Scientist: The target is a RiboL-PSP-HEPN domain-containing protein from Aphanizomenonaceae, possibly a single domain of it.

Target sequence: MQSEWSKYLCILVSGFLEESLRVLLEKYCQNKASPNIQKFVIKQIDNITNCKTEKIKRILGEFSPTWESEFSQKIHEQSKIDGEIKNSIDSVIDNRHKIAHGKSVGMSYSRVSNWYENVKQAVGILEEIIK

Starting minibinder: SESFLVREFDAVIAEMQKKAELLAAALKAADDDDDGDDDEKKKRSEALMSALARSLFKAAARFRRRLRRRYRRDDDDD

Folding the sequences together gives this model.
């Protein structure tokens, strides 16, 4: 029971990260672009998946080099342990991939809950940047 | 002040945790029946886990719809 809930929580957290990024970028596009440009950009945004830290940085950099550098700086500054937020983002995505392929994963509820707390910080940072 | 995205997702997690607790109680009630057939207990557990997975899918879909309504240009009219 607890092991299955940990898997579901991991899937929910990774989905939260990816959907939050897509929605923030879509809102930015809706606020800044003409309708035809919006349609093209939103189609690209809908294809965003597997949002590990380096991919998030690349996507942000495609909109603005400033966004990429701010994200890198803020996830570093807000990590209580060096690399904590980066590692949590990458871990939740890697483990979702393993779960989707039916692989055995050794994850406790406390580990996934910690990833959740750090991913919430990352989403907050994205909200600050993508305006 | 906590972000809207975080608040809404915390609500999804709380909903799913409550459903997981109800599932655990349902499994305990089935075990108290003491029918003793391991195959039937396994099928019941699998059926309940499938129901939880479907509930997860619905909760995630509701969350995405709420975000999309909040972050459309219609939500930016002030």
């Amino acid at each position: 029971m607890q092991s299955e809930w940990s898997k579901y929580l991991c899937i929910l957290v990774s989905g939260f990260l990816e959907e939050s990024l897509r929605v923030l970028l879509e809102k930015y596009c809706q606020n800044k672009a003409s309708p035809n440009i919006q349609k093209f950009v939103i189609k690209q945004i809908d294809n965003i998946t597997n949002c590990k830290t380096e991919k998030i940085k690349r996507i942000l950099g495609e909109f603005s080099p400033t966004w990429e550098s701010e994200f890198s700086q803020k996830i570093h500054e807000q990590s209580k342990i060096d690399g904590e937020i980066k590692n949590s983002i990458d871990s939740v995505i890697d483990n979702r991939h393993k779960i989707a392929h039916g692989k055995s994963v050794g994850m406790s509820y406390s580990r996934v809950s910690n990833w959740y707390e750090n991913v919430k910080q990352a989403v907050g940072i994205l909200e600050e940047i993508i305006k | 002040s906590e972000s809207f995205l975080v608040r809404e997702f915390d609500a999804v997690i709380a909903e799913m945790q409550k459903k997981a607790e109800l599932l655990a109680a349902a499994l305990k009630a089935a075990d108290d029946d003491d029918d003793g057939d391991d195959d039937e207990k396994k099928k019941r557990s699998e059926a309940l886990m499938s129901a939880l997975a479907r509930s997860l899918f619905k909760a995630a879909a509701r969350f995405r719809r709420r975000l999309r309504r909040r972050y459309r240009r219609d939500d930016d009219d002030d």

Colleague: The structures and binding effects, however believable, are all computed predictions rather than measurements.

Scientist: With the starting binder as the reference, what does p.Leu5Met do?

Colleague: The modelled interaction is essentially unchanged. Leu5, in the binder's first helix, rests against the target's Leu24, Val123 and Glu127. Methionine keeps these partners and also reaches the target's Ser20 and Val23, while binder Leu52 loses target Tyr8. A flexible hydrophobic chain seems an adequate stand-in, and the reference stays.

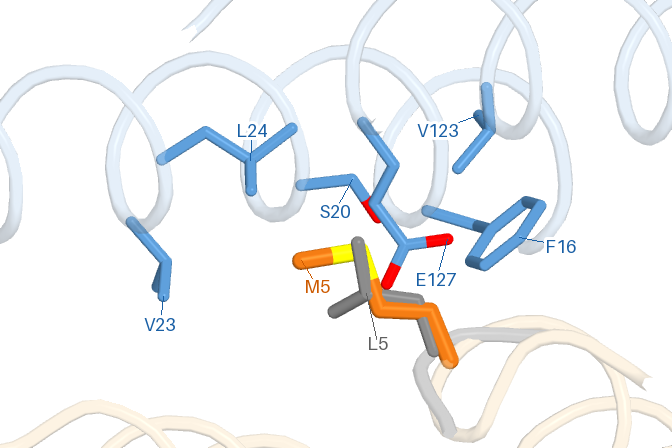
Binder substitution p.Leu5Met, old side chain gray and new orange, with target residues including Leu24, Val123 and Glu127 in blue. The close-ups each come from a single predicted structure, whose polar contacts are dashed; the text follows the consensus of the predictions, so the two can differ.

Scientist: What about p.Val6Ala, next door?

Colleague: By the model, this variant is less likely to bind. Valine lies against the target's Lys120, and with alanine there is no reliable docked arrangement. A lone methyl group may be too small to cover the hydrocarbon stem of that lysine.

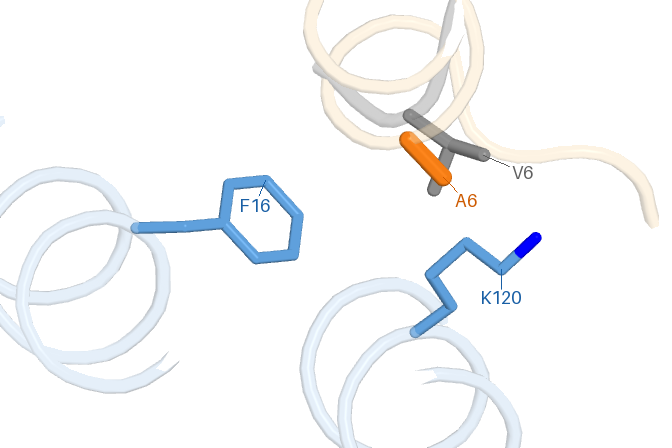
Substitution p.Val6Ala with the target's Phe16 and Lys120.

Scientist: And p.Phe9Tyr, in the same helix?

Colleague: The predicted effect is neutral. Phenylalanine sits among the target's Leu12, Val13, Phe16 and Tyr116. Tyrosine keeps the aromatic partners but loses the aliphatic ones, and binder Tyr71 drops its hydrogen bond to target Glu127. Retaining the ring may be what makes this tolerable.

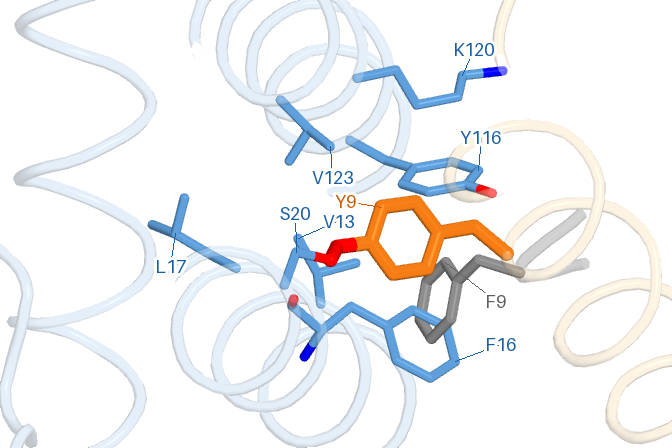
Substitution p.Phe9Tyr amid target residues including Val13, Phe16 and Tyr116.

Scientist: How does p.Val6Glu fare?

Colleague: The modelled interaction gets weaker. Glutamate could in principle pair with the target's Lys120, which valine touches, but the binder can no longer be placed with confidence. Together with alanine, this suggests the position needs some nonpolar bulk, which an opposite charge does not replace.

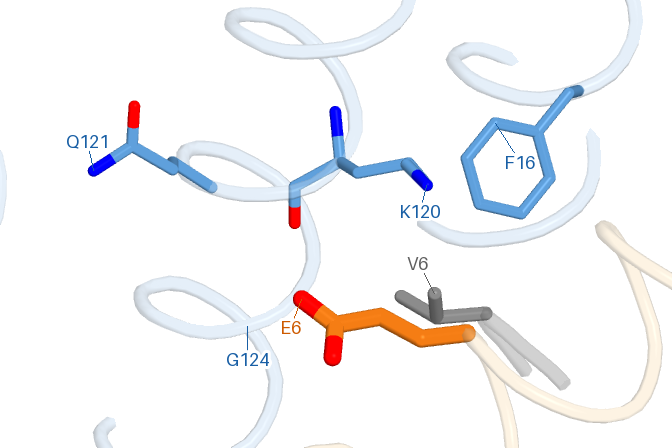
Substitution p.Val6Glu near the target's Phe16, Lys120, Gln121 and Gly124.

Scientist: What happens with p.Phe9Pro?

Colleague: Its predicted effect is negative, and the complex becomes uncertain. Proline removes the aromatic ring lying against the target's Leu12, Val13, Phe16 and Tyr116. It also lacks the backbone amide hydrogen that a helix relies on, so both the packing and the helix may suffer.

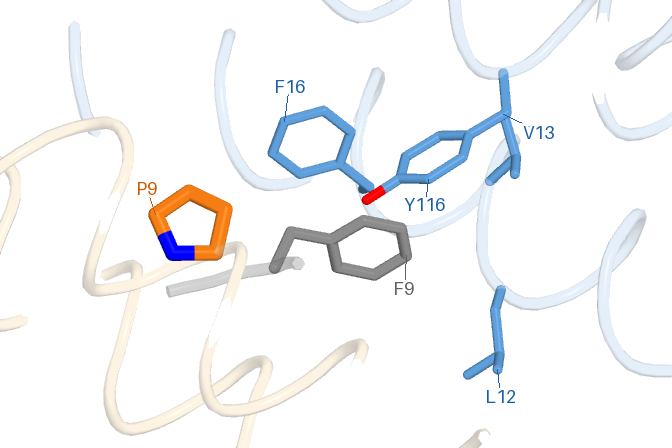
Substitution p.Phe9Pro, laid onto the reference pose, with the target's Leu12, Val13, Phe16 and Tyr116.

Scientist: What of p.Ser3Asp, in the binder's opening loop?

Colleague: That makes the binder less likely to bind, by the model. Serine donates a hydrogen bond to the target's Glu127, whereas the aspartate variant has no dependable pose. Aspartate normally cannot donate that bond, and its negative charge would probably repel the glutamate.

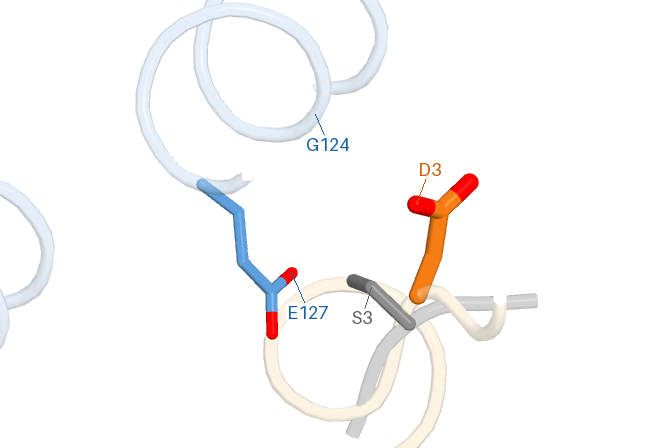
Substitution p.Ser3Asp beside the target's Gly124 and Glu127.

Scientist: In the second helix, what does p.Ala53Arg do?

Colleague: Predicted binding stays about level. Arginine leans on the target's Tyr8, as alanine does, while binder Asp10 loses its backbone hydrogen bond to target Tyr116. There appears to be room for a long side chain, but it finds no new partner.

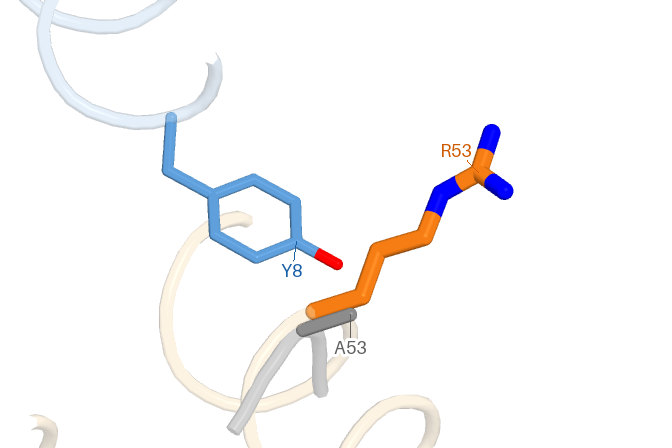
Substitution p.Ala53Arg next to the target's Tyr8.

Scientist: And p.Leu27Pro, back in the first helix?

Colleague: The model sees little difference. Leucine touches the target's Met1, while proline has no lasting contact, and the backbone bond between binder Asp10 and target Tyr116 is again absent. A contact with the target's terminal loop residue probably contributes little here.

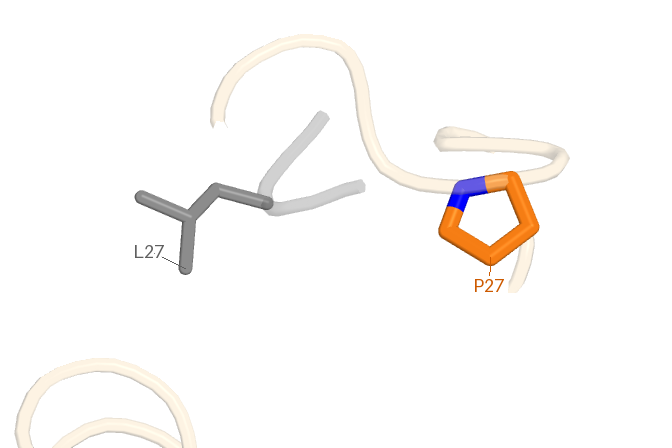
Substitution p.Leu27Pro, with the old binder laid onto the new pose and no target residue close enough to draw.

Scientist: How about p.Ala53Glu?

Colleague: The predicted effect is negligible. Glutamate keeps alanine's contact with the target's Tyr8, and binder Gln17 gains a hydrogen bond to target Trp5. Since either charge is accepted without benefit, this position seems fairly indifferent to its side chain.

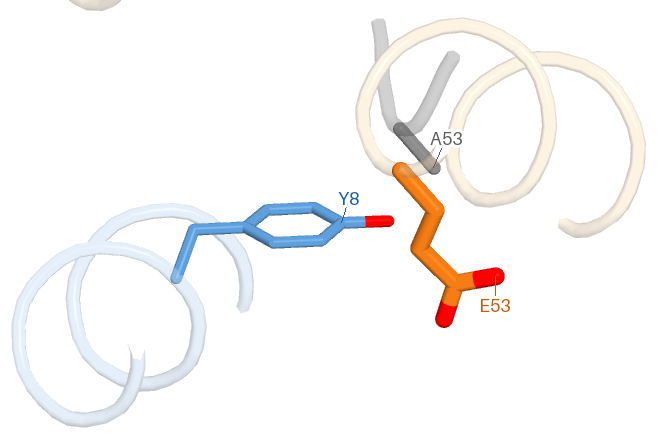
Substitution p.Ala53Glu alongside the target's Tyr8.

Scientist: What comes of p.Leu52Ala, its neighbour?

Colleague: This variant is about as likely to bind as the reference, by the model. Leucine meets the target's Tyr8, whereas alanine meets its Trp5. Binder Met16 gains target Leu9 and Tyr109, binder Leu23 gains target Trp5, and binder Arg64 loses target Glu19. The helices may resettle enough to offset the smaller side chain.

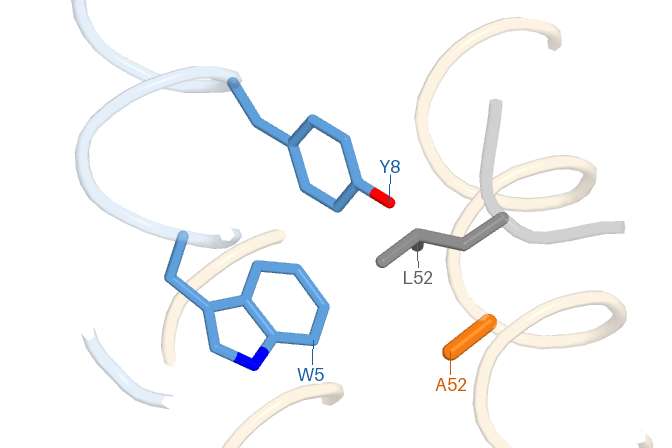
Substitution p.Leu52Ala with the target's Trp5 and Tyr8.

Scientist: What does p.Leu5Phe do?

Colleague: It weakens the modelled interaction. Leucine fits against the target's Leu24, Val123 and Glu127, but phenylalanine leaves the docking unresolved. As methionine is tolerated, the site seems to accept an adaptable aliphatic chain more readily than a broad, rigid ring.

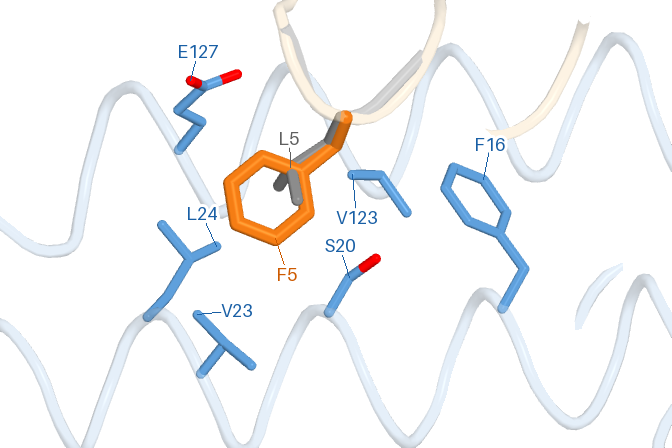
Substitution p.Leu5Phe among target residues including Leu24, Val123 and Glu127.

Scientist: And p.Phe9Leu?

Colleague: The predicted effect is negative, with no trustworthy pose. Leucine is still hydrophobic, but presumably cannot reproduce the ring's fit against the target's Leu12, Val13, Phe16 and Tyr116. With tyrosine accepted and proline disfavored, an aromatic side chain looks like the requirement.

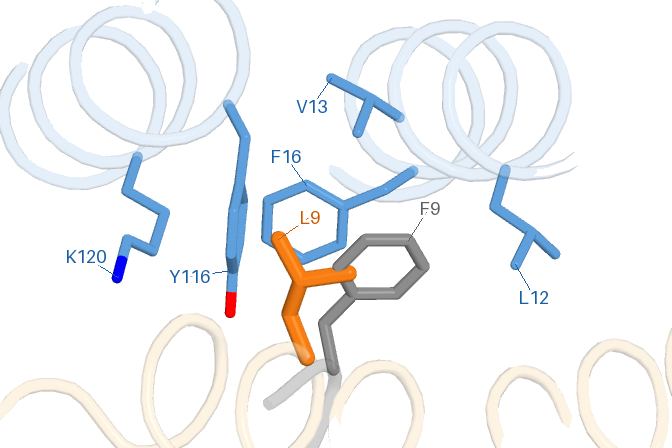
Substitution p.Phe9Leu facing target residues including Leu12, Phe16 and Tyr116.

Scientist: What about p.Arg73His, in the loop after the second helix?

Colleague: The modelled interaction hardly moves. Arg73 makes a backbone hydrogen bond with the target's Gln30, whereas histidine only grazes its Lys27. That bond appears dispensable, and the starting binder is still the reference.

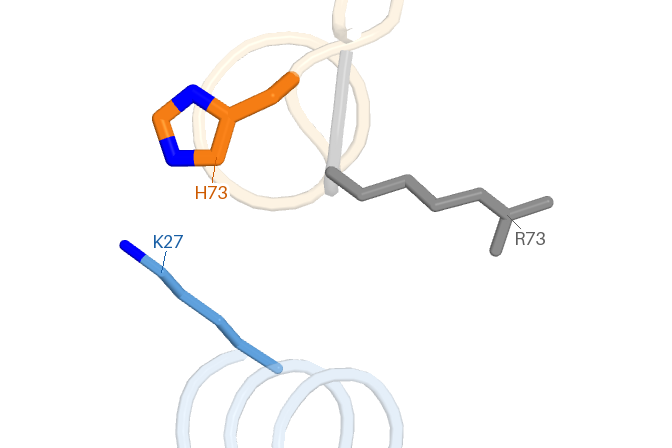
Substitution p.Arg73His near the target's Lys27, with the old binder laid onto the new pose.

Scientist: How does p.Gln17Asn, in the first helix, turn out?

Colleague: The modelled interaction gets stronger, and this variant becomes the reference. Glutamine rests on the target's Trp5, while asparagine, one methylene shorter, hydrogen-bonds to its Tyr109. Binder Met16 gains target Tyr8, Leu9 and Tyr109, although binder Ile13 loses target Leu9 and Leu12, and binder Leu52 loses target Tyr8. The shorter amide may be better placed for the tyrosine and let its neighbour settle closer.

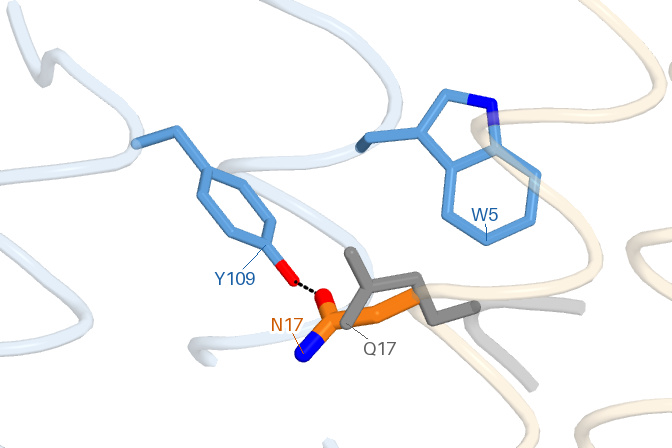
Substitution p.Gln17Asn with the target's Trp5 and Tyr109.

Scientist: With Asn17 in place, what does adding p.Ala24Met do?

Colleague: By the model, the binder is much less likely to bind. Alanine, in the first helix, has no consistent target partner, and methionine reaches the target's Met1. Binder Ile13 regains target Leu9 and Leu12, but binder Leu56 loses target Trp5 and binder Phe57 loses target Tyr8. The added bulk may displace the second helix, though the contacts alone don't explain so large a drop.

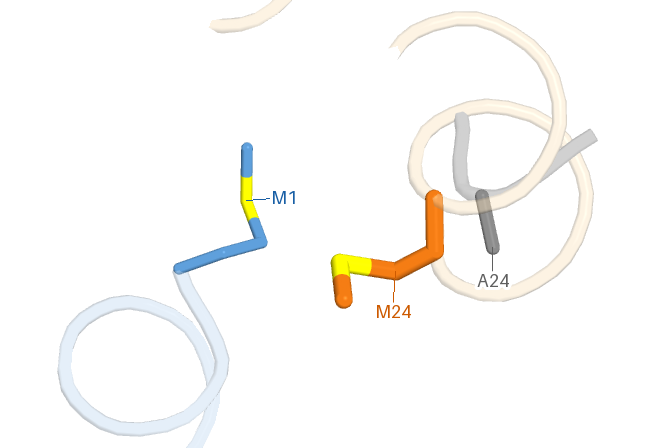
Substitution p.Ala24Met beside the target's Met1.

Scientist: And p.Phe9Leu on this new reference?

Colleague: The predicted effect is strongly negative. Here the binder's phenylalanine nestles against the target's Leu12, Phe16 and Tyr116, and leucine again yields no convincing complex. The gain from Asn17 apparently cannot compensate for the missing ring.

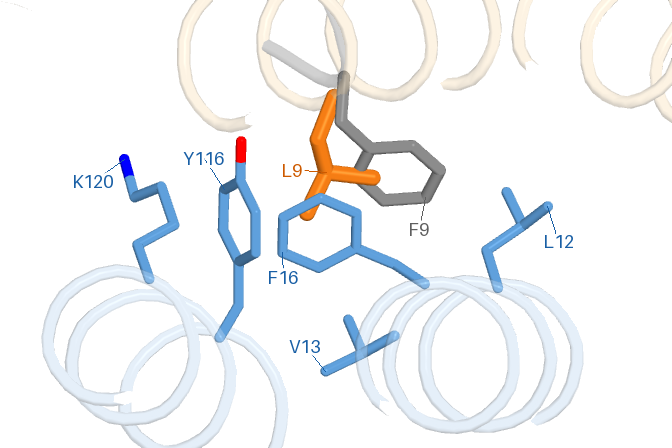
Substitution p.Phe9Leu in the Asn17 binder, with target residues including Leu12, Phe16 and Tyr116.

Scientist: What happens with p.Met16Phe, in the first helix?

Colleague: Its predicted effect is positive, so it joins Asn17 in the reference. Methionine contacts the target's Trp5, Tyr8, Leu9 and Tyr109. Phenylalanine keeps all but Tyr8, and binder Asp10 loses its backbone bond to target Tyr116. The contacts show no obvious gain, but a rigid ring may suit these largely aromatic surroundings better than a flexible chain.

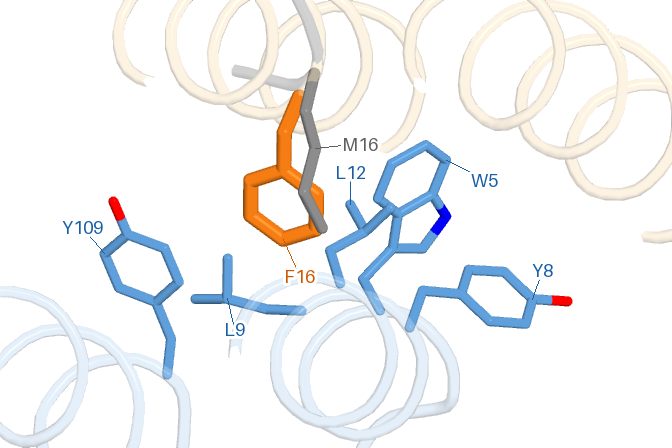
Substitution p.Met16Phe among the target's Trp5, Tyr8, Leu9, Leu12 and Tyr109.

Scientist: And p.Leu56Arg, in the second helix?

Colleague: This variant is more likely to bind, by the model, and becomes the reference. Leucine touches the target's Trp5 and Leu12, while arginine lies along its Tyr8, Ile11 and Leu12. No salt bridge appears, so arginine's long stem may provide the packing, with its charged tip possibly favoring the tyrosine ring.

Elsewhere, binder Phe9 regains target Val13, binder Ile13 regains target Leu9, and binder Asp10 recovers its backbone bond to target Tyr116. Binder Phe16 loses target Leu9 and Tyr109, and binder Lys19 loses target Trp5, so a wider adjustment may contribute.

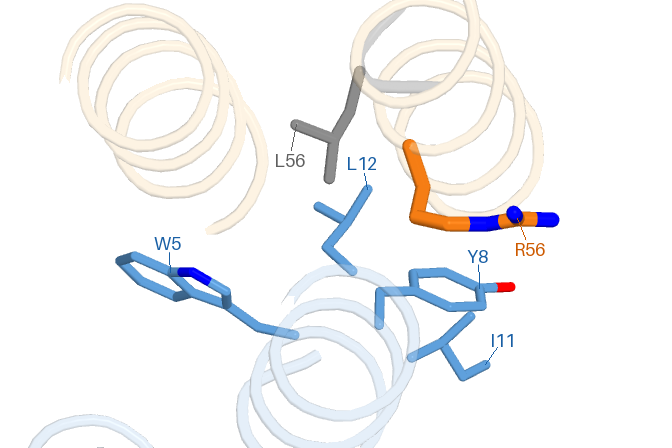
Substitution p.Leu56Arg with the target's Trp5, Tyr8, Ile11 and Leu12.

Scientist: Which design is best overall?

Colleague: The one carrying p.Met16Phe + p.Gln17Asn + p.Leu56Arg. Its modelled interaction is far stronger than the starting binder's, and its interface is predicted with confidence.

Final minibinder: SESFLVREFDAVIAEFNKKAELLAAALKAADDDDDGDDDEKKKRSEALMSALARSRFKAAARFRRRLRRRYRRDDDDD

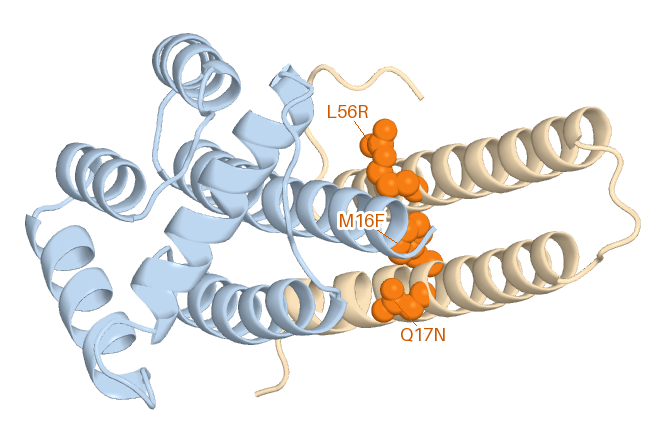
The whole final complex, target pale blue and binder pale orange, with side chains that differ from the start as orange spheres.

Scientist: So what does this target want from a binder?

Colleague: The predictions favor two helices covering a largely hydrophobic, aromatic surface. Binder position 9 needs an aromatic ring against the target's Leu12, Val13, Phe16 and Tyr116. Position 5 suits leucine or methionine beside the target's Leu24 and Val123, and position 6 suits valine against its Lys120. Binder Ser3 hydrogen-bonds to target Glu127. Binder Asp10 bonds to target Tyr116 and forms a salt bridge with target Lys120, though no variant tests it.

The predicted gains cluster around the target's Trp5 and Tyr8. They favor phenylalanine at binder position 16 against those rings, asparagine at 17 bonding to the target's Trp5 and Tyr109, and arginine at 56 along its Tyr8, Ile11 and Leu12. Binder positions 27, 52, 53 and 73 tolerate the substitutions tried on the starting design.

In the binder, the predictions argue against aspartate at 3, phenylalanine at 5, alanine or glutamate at 6, leucine or proline at 9, and methionine in place of the small alanine at 24.